Interviewer: The target is a peptide maturation system acyl carrier-related protein from Lachnospiraceae: MEKEAIEKWIEEYIENTIHITVDKKISLLDPRNGMLPRDLLQLYFAVESYFGIKFEERNVIDERFDYLCNMVDAIQEKLKKIRTEINTYE

The starting nanobody, numbered sequentially along its chain, is: QVQLVESGGGLVQAGGSLRLSCAASGSTFSDYNMGWYRQAPGKQRELVAVIFGEDIAHYADSVEGRSTISSDNAKNTVYLQLSSLKPEDTAVYYCNAHLIGSLFFSTEGRYWGQGTQVTVSS

Predicted complex (target, then binder):
């Protein structure tokens, strides 16, 4: 349910804001999906902004955003870390 | 600025259920990701649940499967349904609004309610 809801949000963002129809079977990095590098960067920043998370790893787009399912996993992984770090920001 | 008022806390027996409510003042409710945190005596405040928009709920492991966060944008209210309550769920529960676009670890754009006590007896 959490992963499926995140996946749907990403698909809707790509379709409604980037104006590309997502094919989950094709890599987001593959030009056949219609995504340009600037579209991927736009998606990257939109994810960080909406979920309040930060991907600090170098090459995260190439390594974690290659397929929609991997992007969903990367987001969920960051969200799980949030629950353990709350007490330092009051 | 947003103001948050929690309600629905109380005393309940183990295995029971409660529904917490948090009313937000402001027409910009959709600018925030809403959440619930709790703090037990002698412990640090911890995340219970957060909802992104109205669609994406994330839960702490300790309450996953026993809690449901939901929002009603028409009423500017976020809810936390707690079920199968355990004595270790005893805590003050705080509503939180976190401005979209800010980091969870930032104090900017983060607002807290006064808290509502939940006490679970054995």
């Amino acid at each position: 349910m959490e992963k499926e809801a995140i996946e749907k949000w990403i698909e809707e963002y790509i379709e409604n804001t980037i104006h590309i129809t997502v094919d989950k079977k094709i890599s987001l990095l593959d030009p056949r999906n219609g995504m340009l590098p600037r579209d991927l960067l736009q998606l990257y920043f939109a994810v960080e902004s909406y979920f309040g998370i930060k991907f600090e790893e170098r090459n995260v787009i190439d390594e974690r955003f290659d397929y929609l399912c991997n992007m969903v996993d990367a987001i969920q992984e960051k969200l799980k870390k949030i629950r353990t770090e709350i007490n330092t920001y009051e | 600025q947003v103001q948050l008022v929690e309600s629905g806390g109380g005393l309940v027996q183990a295995g029971g259920s409660l529904r917490l409510s948090c009313a937000a003042s402001g027409s910009t409710f959709s600018d925030y990701n809403m959440g619930w945190y709790r703090q037990a005596p002698g412990k640090q405040r911890e995340l219970v649940a957060v909802i992104f928009g109205e669609d994406i709920a994330h839960y702490a492991d300790s309450v996953e499967g026993r809690s449901t966060i939901s929002s009603d944008n028409a009423k500017n209210t976020v809810y936390l349904q707690l079920s199968s309550l355990k004595p270790e769920d005893t805590a003050v529960y705080y509503c939180n609004a976190h401005l979209i676009g800010s980091l969870f670890f930032s104090t900017e754009g983060r607002y807290w309610g006064q808290g509502t006590q939940v006490t679970v007896s054995s």

Designer: All structures and effects here come from computational prediction, not from measurement.

Interviewer: What does F105E do in the binder's CDR3?

Designer: It is predicted to strengthen binding, and becomes the running best. Phenylalanine packs against target Ile82, Glu85 and Tyr89, whereas glutamate only grazes Ile82. Lost packing doesn't explain a gain, but the ring seems dispensable.

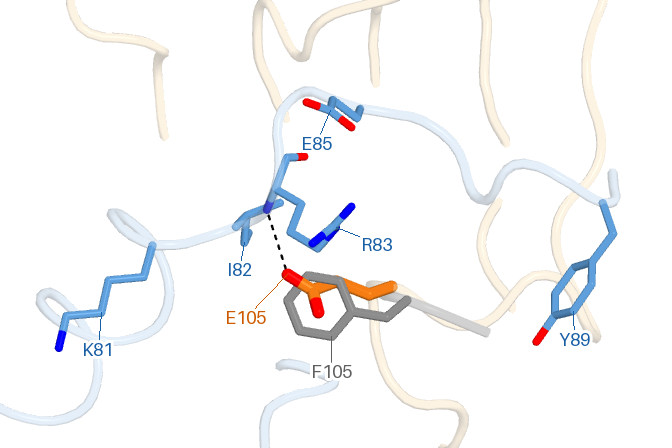
F105E near target Ile82, Glu85 and Tyr89, with the old side chain gray, the new one orange and target residues blue. The close-ups each come from a single predicted structure, whose polar contacts are dashed; the text follows the consensus of the predictions, so the two can differ.

Interviewer: Keeping that, what about G53S in CDR2 with I100M in CDR3?

Designer: The modelled interaction gets much weaker, with no reliable pose. Binder Gly53 had a backbone hydrogen bond to target Tyr50, while Ile100 brushed target Ser49 and Tyr50. A side chain at 53 may crowd that bond, but either change could be responsible.

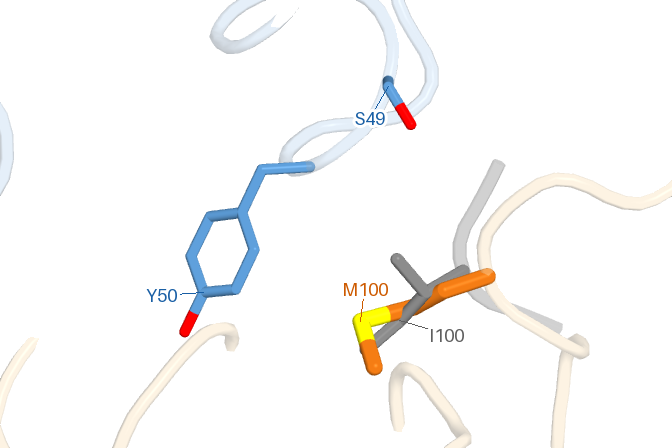
I100M overlaid on the earlier pose, beside target Ser49 and Tyr50.

Interviewer: And H58D in CDR2 with F104W in CDR3?

Designer: They are expected to reduce affinity sharply. Binder His58 hydrogen-bonds to target Glu2 and the Leu79 backbone, and packs against Lys80. Aspartate gives these up for target Met1 and a salt bridge with Arg83. Tryptophan keeps phenylalanine's contacts with target Gly52 and Ile82, so I suspect the histidine's loss.

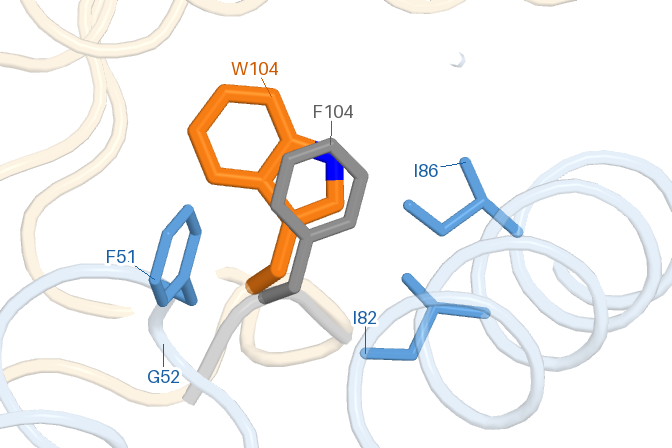
F104W beside target Phe51, Gly52 and Ile82.

Interviewer: What follows from F52I in CDR2 plus G101S in CDR3?

Designer: The pair is predicted to be strongly deleterious, leaving the placement uncertain. Binder Phe52 lay against target Tyr50, Phe51 and Leu79, and Gly101 bonded backbone to backbone with target Ser49. Isoleucine may cover that patch poorly, or serine may strain the loop.

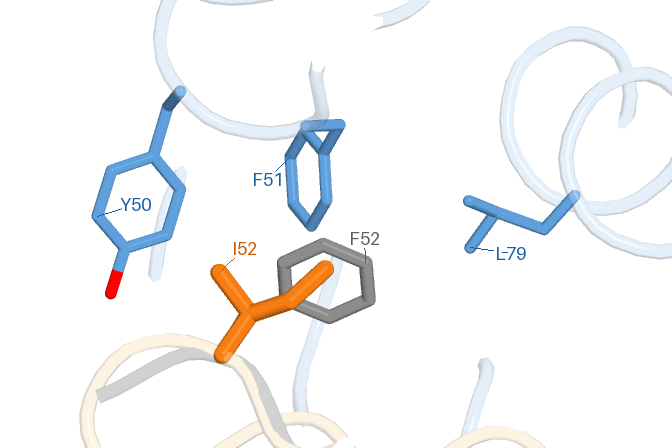
F52I superimposed on the earlier pose, with target Tyr50, Phe51 and Leu79.

Interviewer: How does S102L fare in CDR3?

Designer: It is predicted to be neutral and isn't kept. Either side chain only skims target Gly52. The binder's framework gains backbone bonds to target Thr84 and Ile86, without evident benefit.

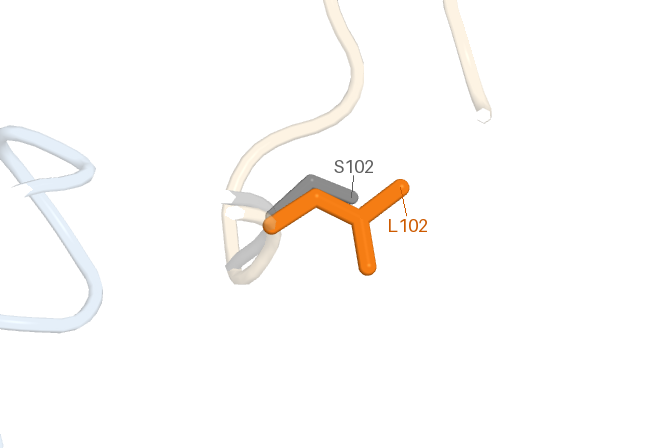
S102L, with no target residue near enough to draw.

Interviewer: What about N33D in CDR1 with I100P?

Designer: They are predicted to weaken binding greatly, and no dependable pose emerges. Binder Asn33 hydrogen-bonded to the target's Tyr50 backbone, and aspartate lacks its amide donor. Proline could also distort CDR3 where it brushed target Ser49 and Tyr50.

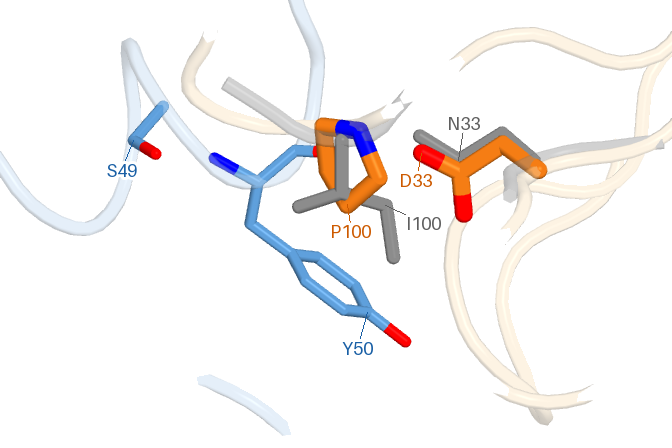
N33D and I100P overlaid on the earlier pose, near target Ser49 and Tyr50.

Interviewer: Suppose I56L in CDR2 accompanies G101N?

Designer: The modelled interaction becomes far weaker, without a trustworthy pose. Binder Ile56 nestled among target Ala5, Ile6, Trp9 and Phe51. Leucine's different branching may fit badly, or asparagine may disturb the backbone bond to target Ser49.

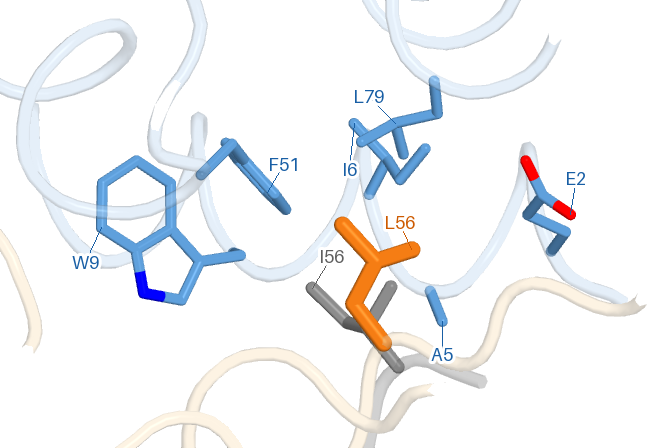
I56L placed on the earlier pose, among target Ala5, Ile6, Trp9 and Phe51.

Interviewer: And N33Y with L103F in CDR3?

Designer: These are expected to reduce affinity severely, and the binder has no clear placement. Tyrosine may be too bulky to reproduce the asparagine's bond to target Tyr50. Binder Leu103 rested on target Ile53 and Lys54, and its replacement can't be judged separately here.

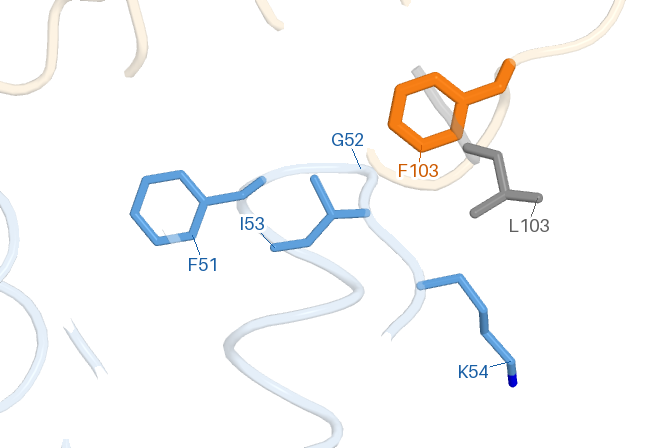
L103F overlaid on the earlier pose, beside target Ile53 and Lys54.

Interviewer: What does H58Q do alone?

Designer: It is predicted to weaken binding. Glutamine keeps the hydrogen bond to target Glu2 and packing on Leu79, but loses Lys80 and the Leu79 backbone bond. Binder Ile56 also loses target Trp9. Histidine's ring apparently supplies a fit that polarity alone cannot.

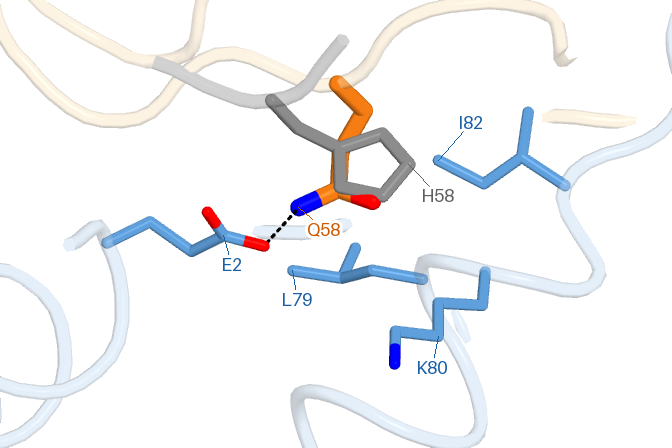
H58Q with target Glu2, Leu79 and Lys80.

Interviewer: How about I56L with T107I in CDR3?

Designer: The combination is predicted to be deleterious. Leucine trades target Ile6 for Met1, and binder His58 loses target Glu2. Isoleucine at 107 grazes target Asn87 and Tyr89, where threonine had no steady contact. That and added framework contacts may not offset the disturbance around CDR2.

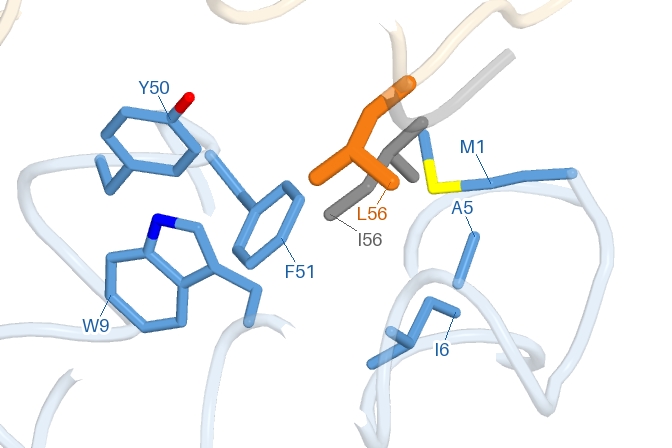
I56L near target Met1, Ala5, Ile6, Trp9 and Phe51.

Interviewer: What happens with S102F and F104Y?

Designer: They are expected to enhance affinity, and both join the running best. Binder residue 102 still only skims target Gly52. Tyrosine at 104 preserves the target Gly52 backbone bond and Ile82 packing while also reaching Phe51. That may help, though neither change is isolated.

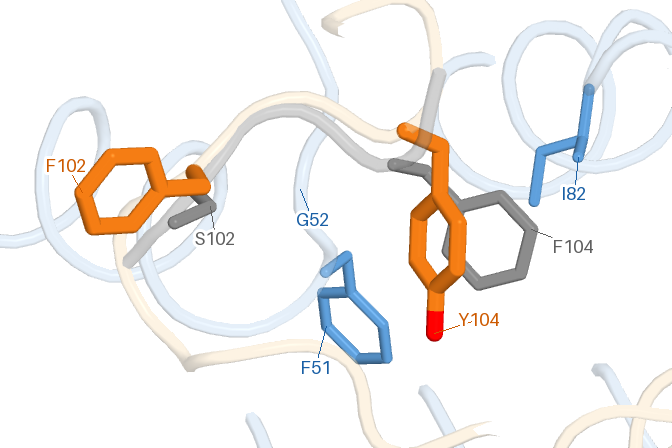
F104Y and S102F near target Phe51, Gly52 and Ile82.

Interviewer: From there, N33V with F52V?

Designer: The modelled interaction gets much weaker, and the pose is unreliable. Valine's side chain cannot replace the asparagine's hydrogen bond to target Tyr50, and offers less surface than phenylalanine to target Tyr50, Phe51 and Leu79. Either loss could matter.

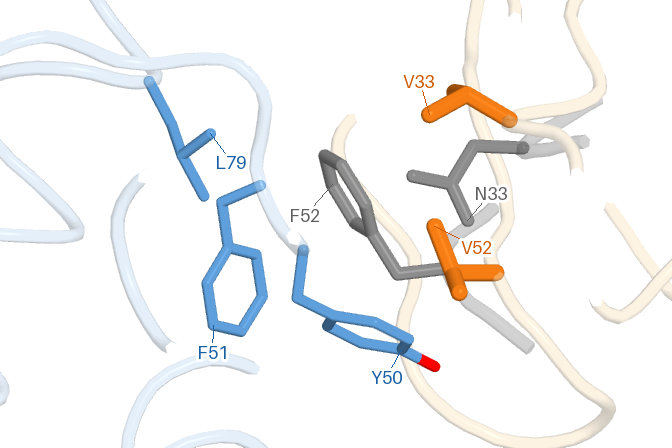
F52V and N33V set on the earlier pose, with target Tyr50, Phe51 and Leu79.

Interviewer: And V50I in CDR2 with L103F?

Designer: The pair is predicted to be beneficial and is carried forward. Isoleucine just reaches target Ile82, where valine had no steady contact. Phenylalanine adds target Gly52 to the Ile53 and Lys54 packing. Its acceptance here suggests N33Y was the problem when paired with L103F.

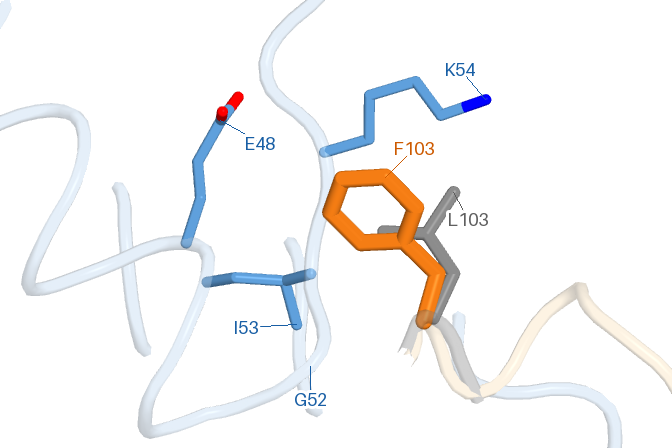
L103F beside target Gly52, Ile53 and Lys54.

Interviewer: What about I56L with H58F?

Designer: They are predicted to weaken binding substantially. Leucine again loses target Ile6. Phenylalanine packs on target Met1, Leu79 and Lys80 but cannot make histidine's hydrogen bonds, so a ring alone may be insufficient.

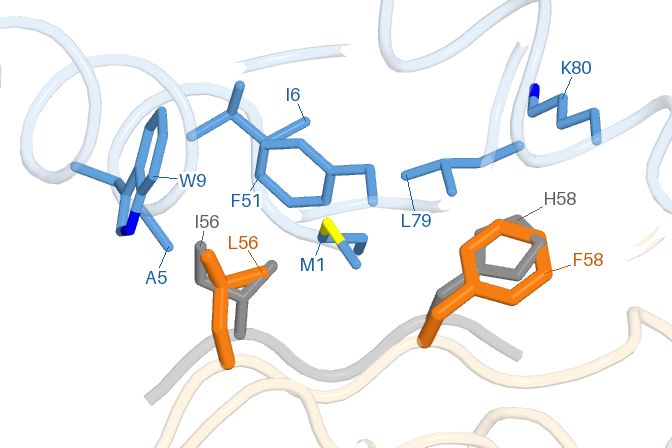
I56L and H58F near target Ile6, Trp9, Leu79 and Lys80.

Interviewer: And I56L with I50K?

Designer: This variant is expected to reduce affinity greatly. Lysine drops the light contact with target Ile82, and leucine swaps target Ile6 for Met1. The pose shifts, separating binder His58 from target Glu2. A charge may be unwelcome beside this hydrophobic surface.

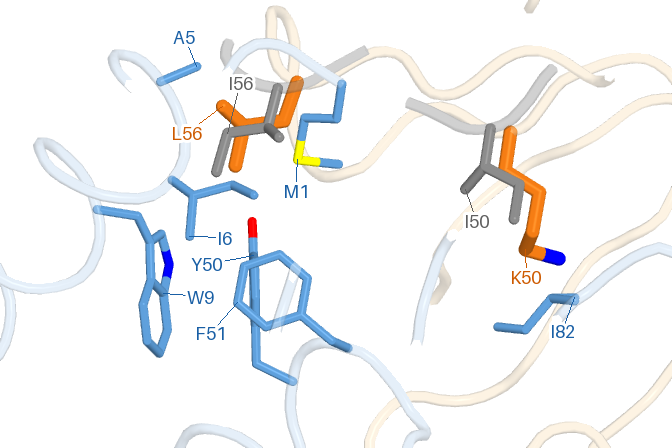
I56L and I50K near target Met1, Ile6, Phe51 and Ile82.

Interviewer: How do F52L and E105Y fare?

Designer: They are predicted to be highly deleterious, with no credible pose. Tyrosine removes a like charge near target Glu56, which ought to help. Losing the binder's ring against target Tyr50, Phe51 and Leu79 seems the likelier cause.

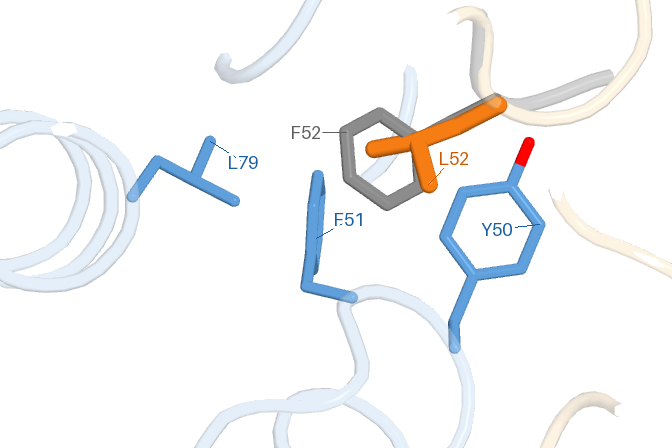
F52L with target Tyr50, Phe51 and Leu79.

Interviewer: What about G53F with F103H?

Designer: The modelled interaction gets far weaker, and no pose is well defined. A bulky ring could obstruct binder residue 53's backbone bond to target Tyr50, while polar histidine may pack less well on target Gly52, Ile53 and Lys54.

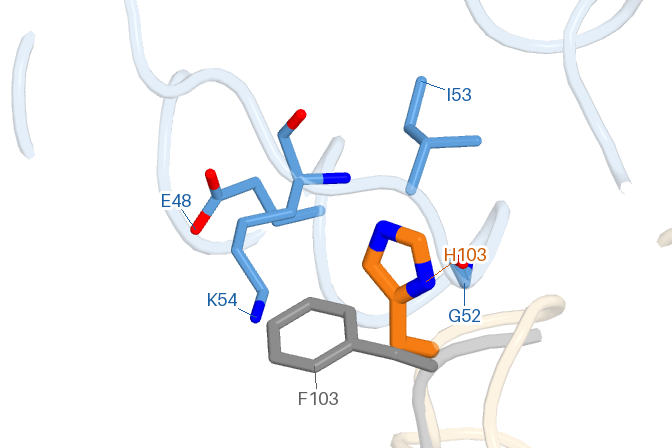
F103H overlaid on the earlier pose, near target Gly52, Ile53 and Lys54.

Interviewer: And A57E in CDR2 with E105G?

Designer: They are predicted to strengthen binding, and both are kept. Binder residue 57 grazes target Glu2 before and after. Glycine removes the negative charge near target Glu56 and brushes Ile86 and Tyr89. Binder Arg45 gains a salt bridge and backbone bond with target Glu85, though Phe103 loses target Gly52. Reduced repulsion and the new bridge could both contribute.

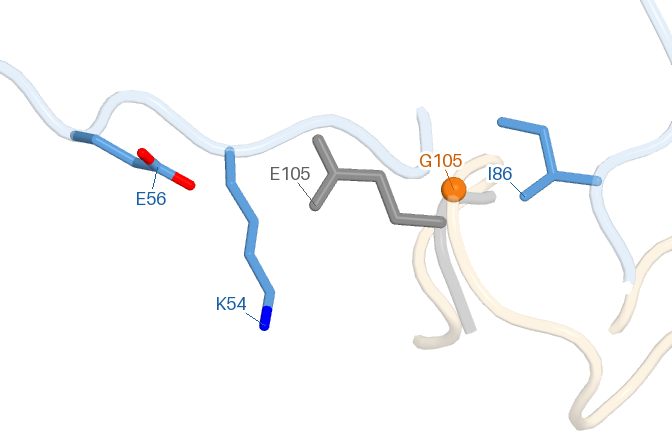
E105G near target Lys54, Glu56 and Ile86.

Interviewer: What does T107S do?

Designer: It is predicted to be neutral, so threonine stays. Serine loses the packing on target Asn87, suggesting that contact contributes little.

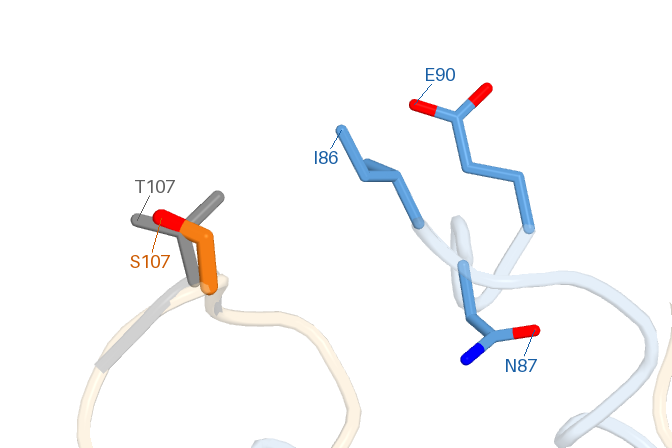
T107S near target Ile86, Asn87 and Glu90.

Interviewer: Which design is best overall?

Designer: The one carrying V50I, A57E, S102F, L103F, F104Y and F105G, which is expected to bind far more strongly than the start: QVQLVESGGGLVQAGGSLRLSCAASGSTFSDYNMGWYRQAPGKQRELVAIIFGEDIEHYADSVEGRSTISSDNAKNTVYLQLSSLKPEDTAVYYCNAHLIGFFYGSTEGRYWGQGTQVTVSS

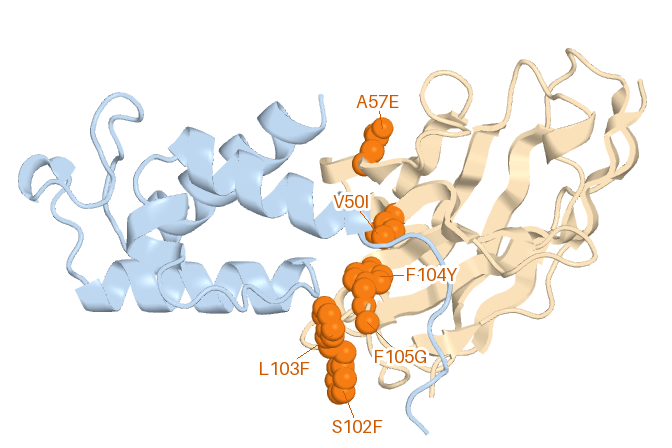
The final complex, with the target pale blue, the binder pale orange and changed side chains as orange spheres.

Interviewer: What does this target want from a binder?

Designer: The predictions favor a closely fitted hydrophobic core edged with hydrogen bonds. On the binder, that means aromatic Phe52 against target Tyr50, Phe51 and Leu79, beta-branched Ile56 against target Ile6 and Trp9, and His58 bonding to target Glu2 and Leu79. Binder Asn33, Gly53 and Gly101 hold target Ser49 and Tyr50 through hydrogen bonds.

Around that core, they favor binder Ile50 and Tyr104 against target Ile82, Phe103 against target Ile53 and Lys54, and framework Arg45 paired with target Glu85. A small, uncharged residue seems to suit binder position 105, while 102 and 107 look more permissive.

They discourage replacing binder Asn33, Phe52, Ile56 or His58, enlarging Gly53 or Gly101, and putting lysine at 50. Of those warnings, only the one for His58 rests on a change made alone.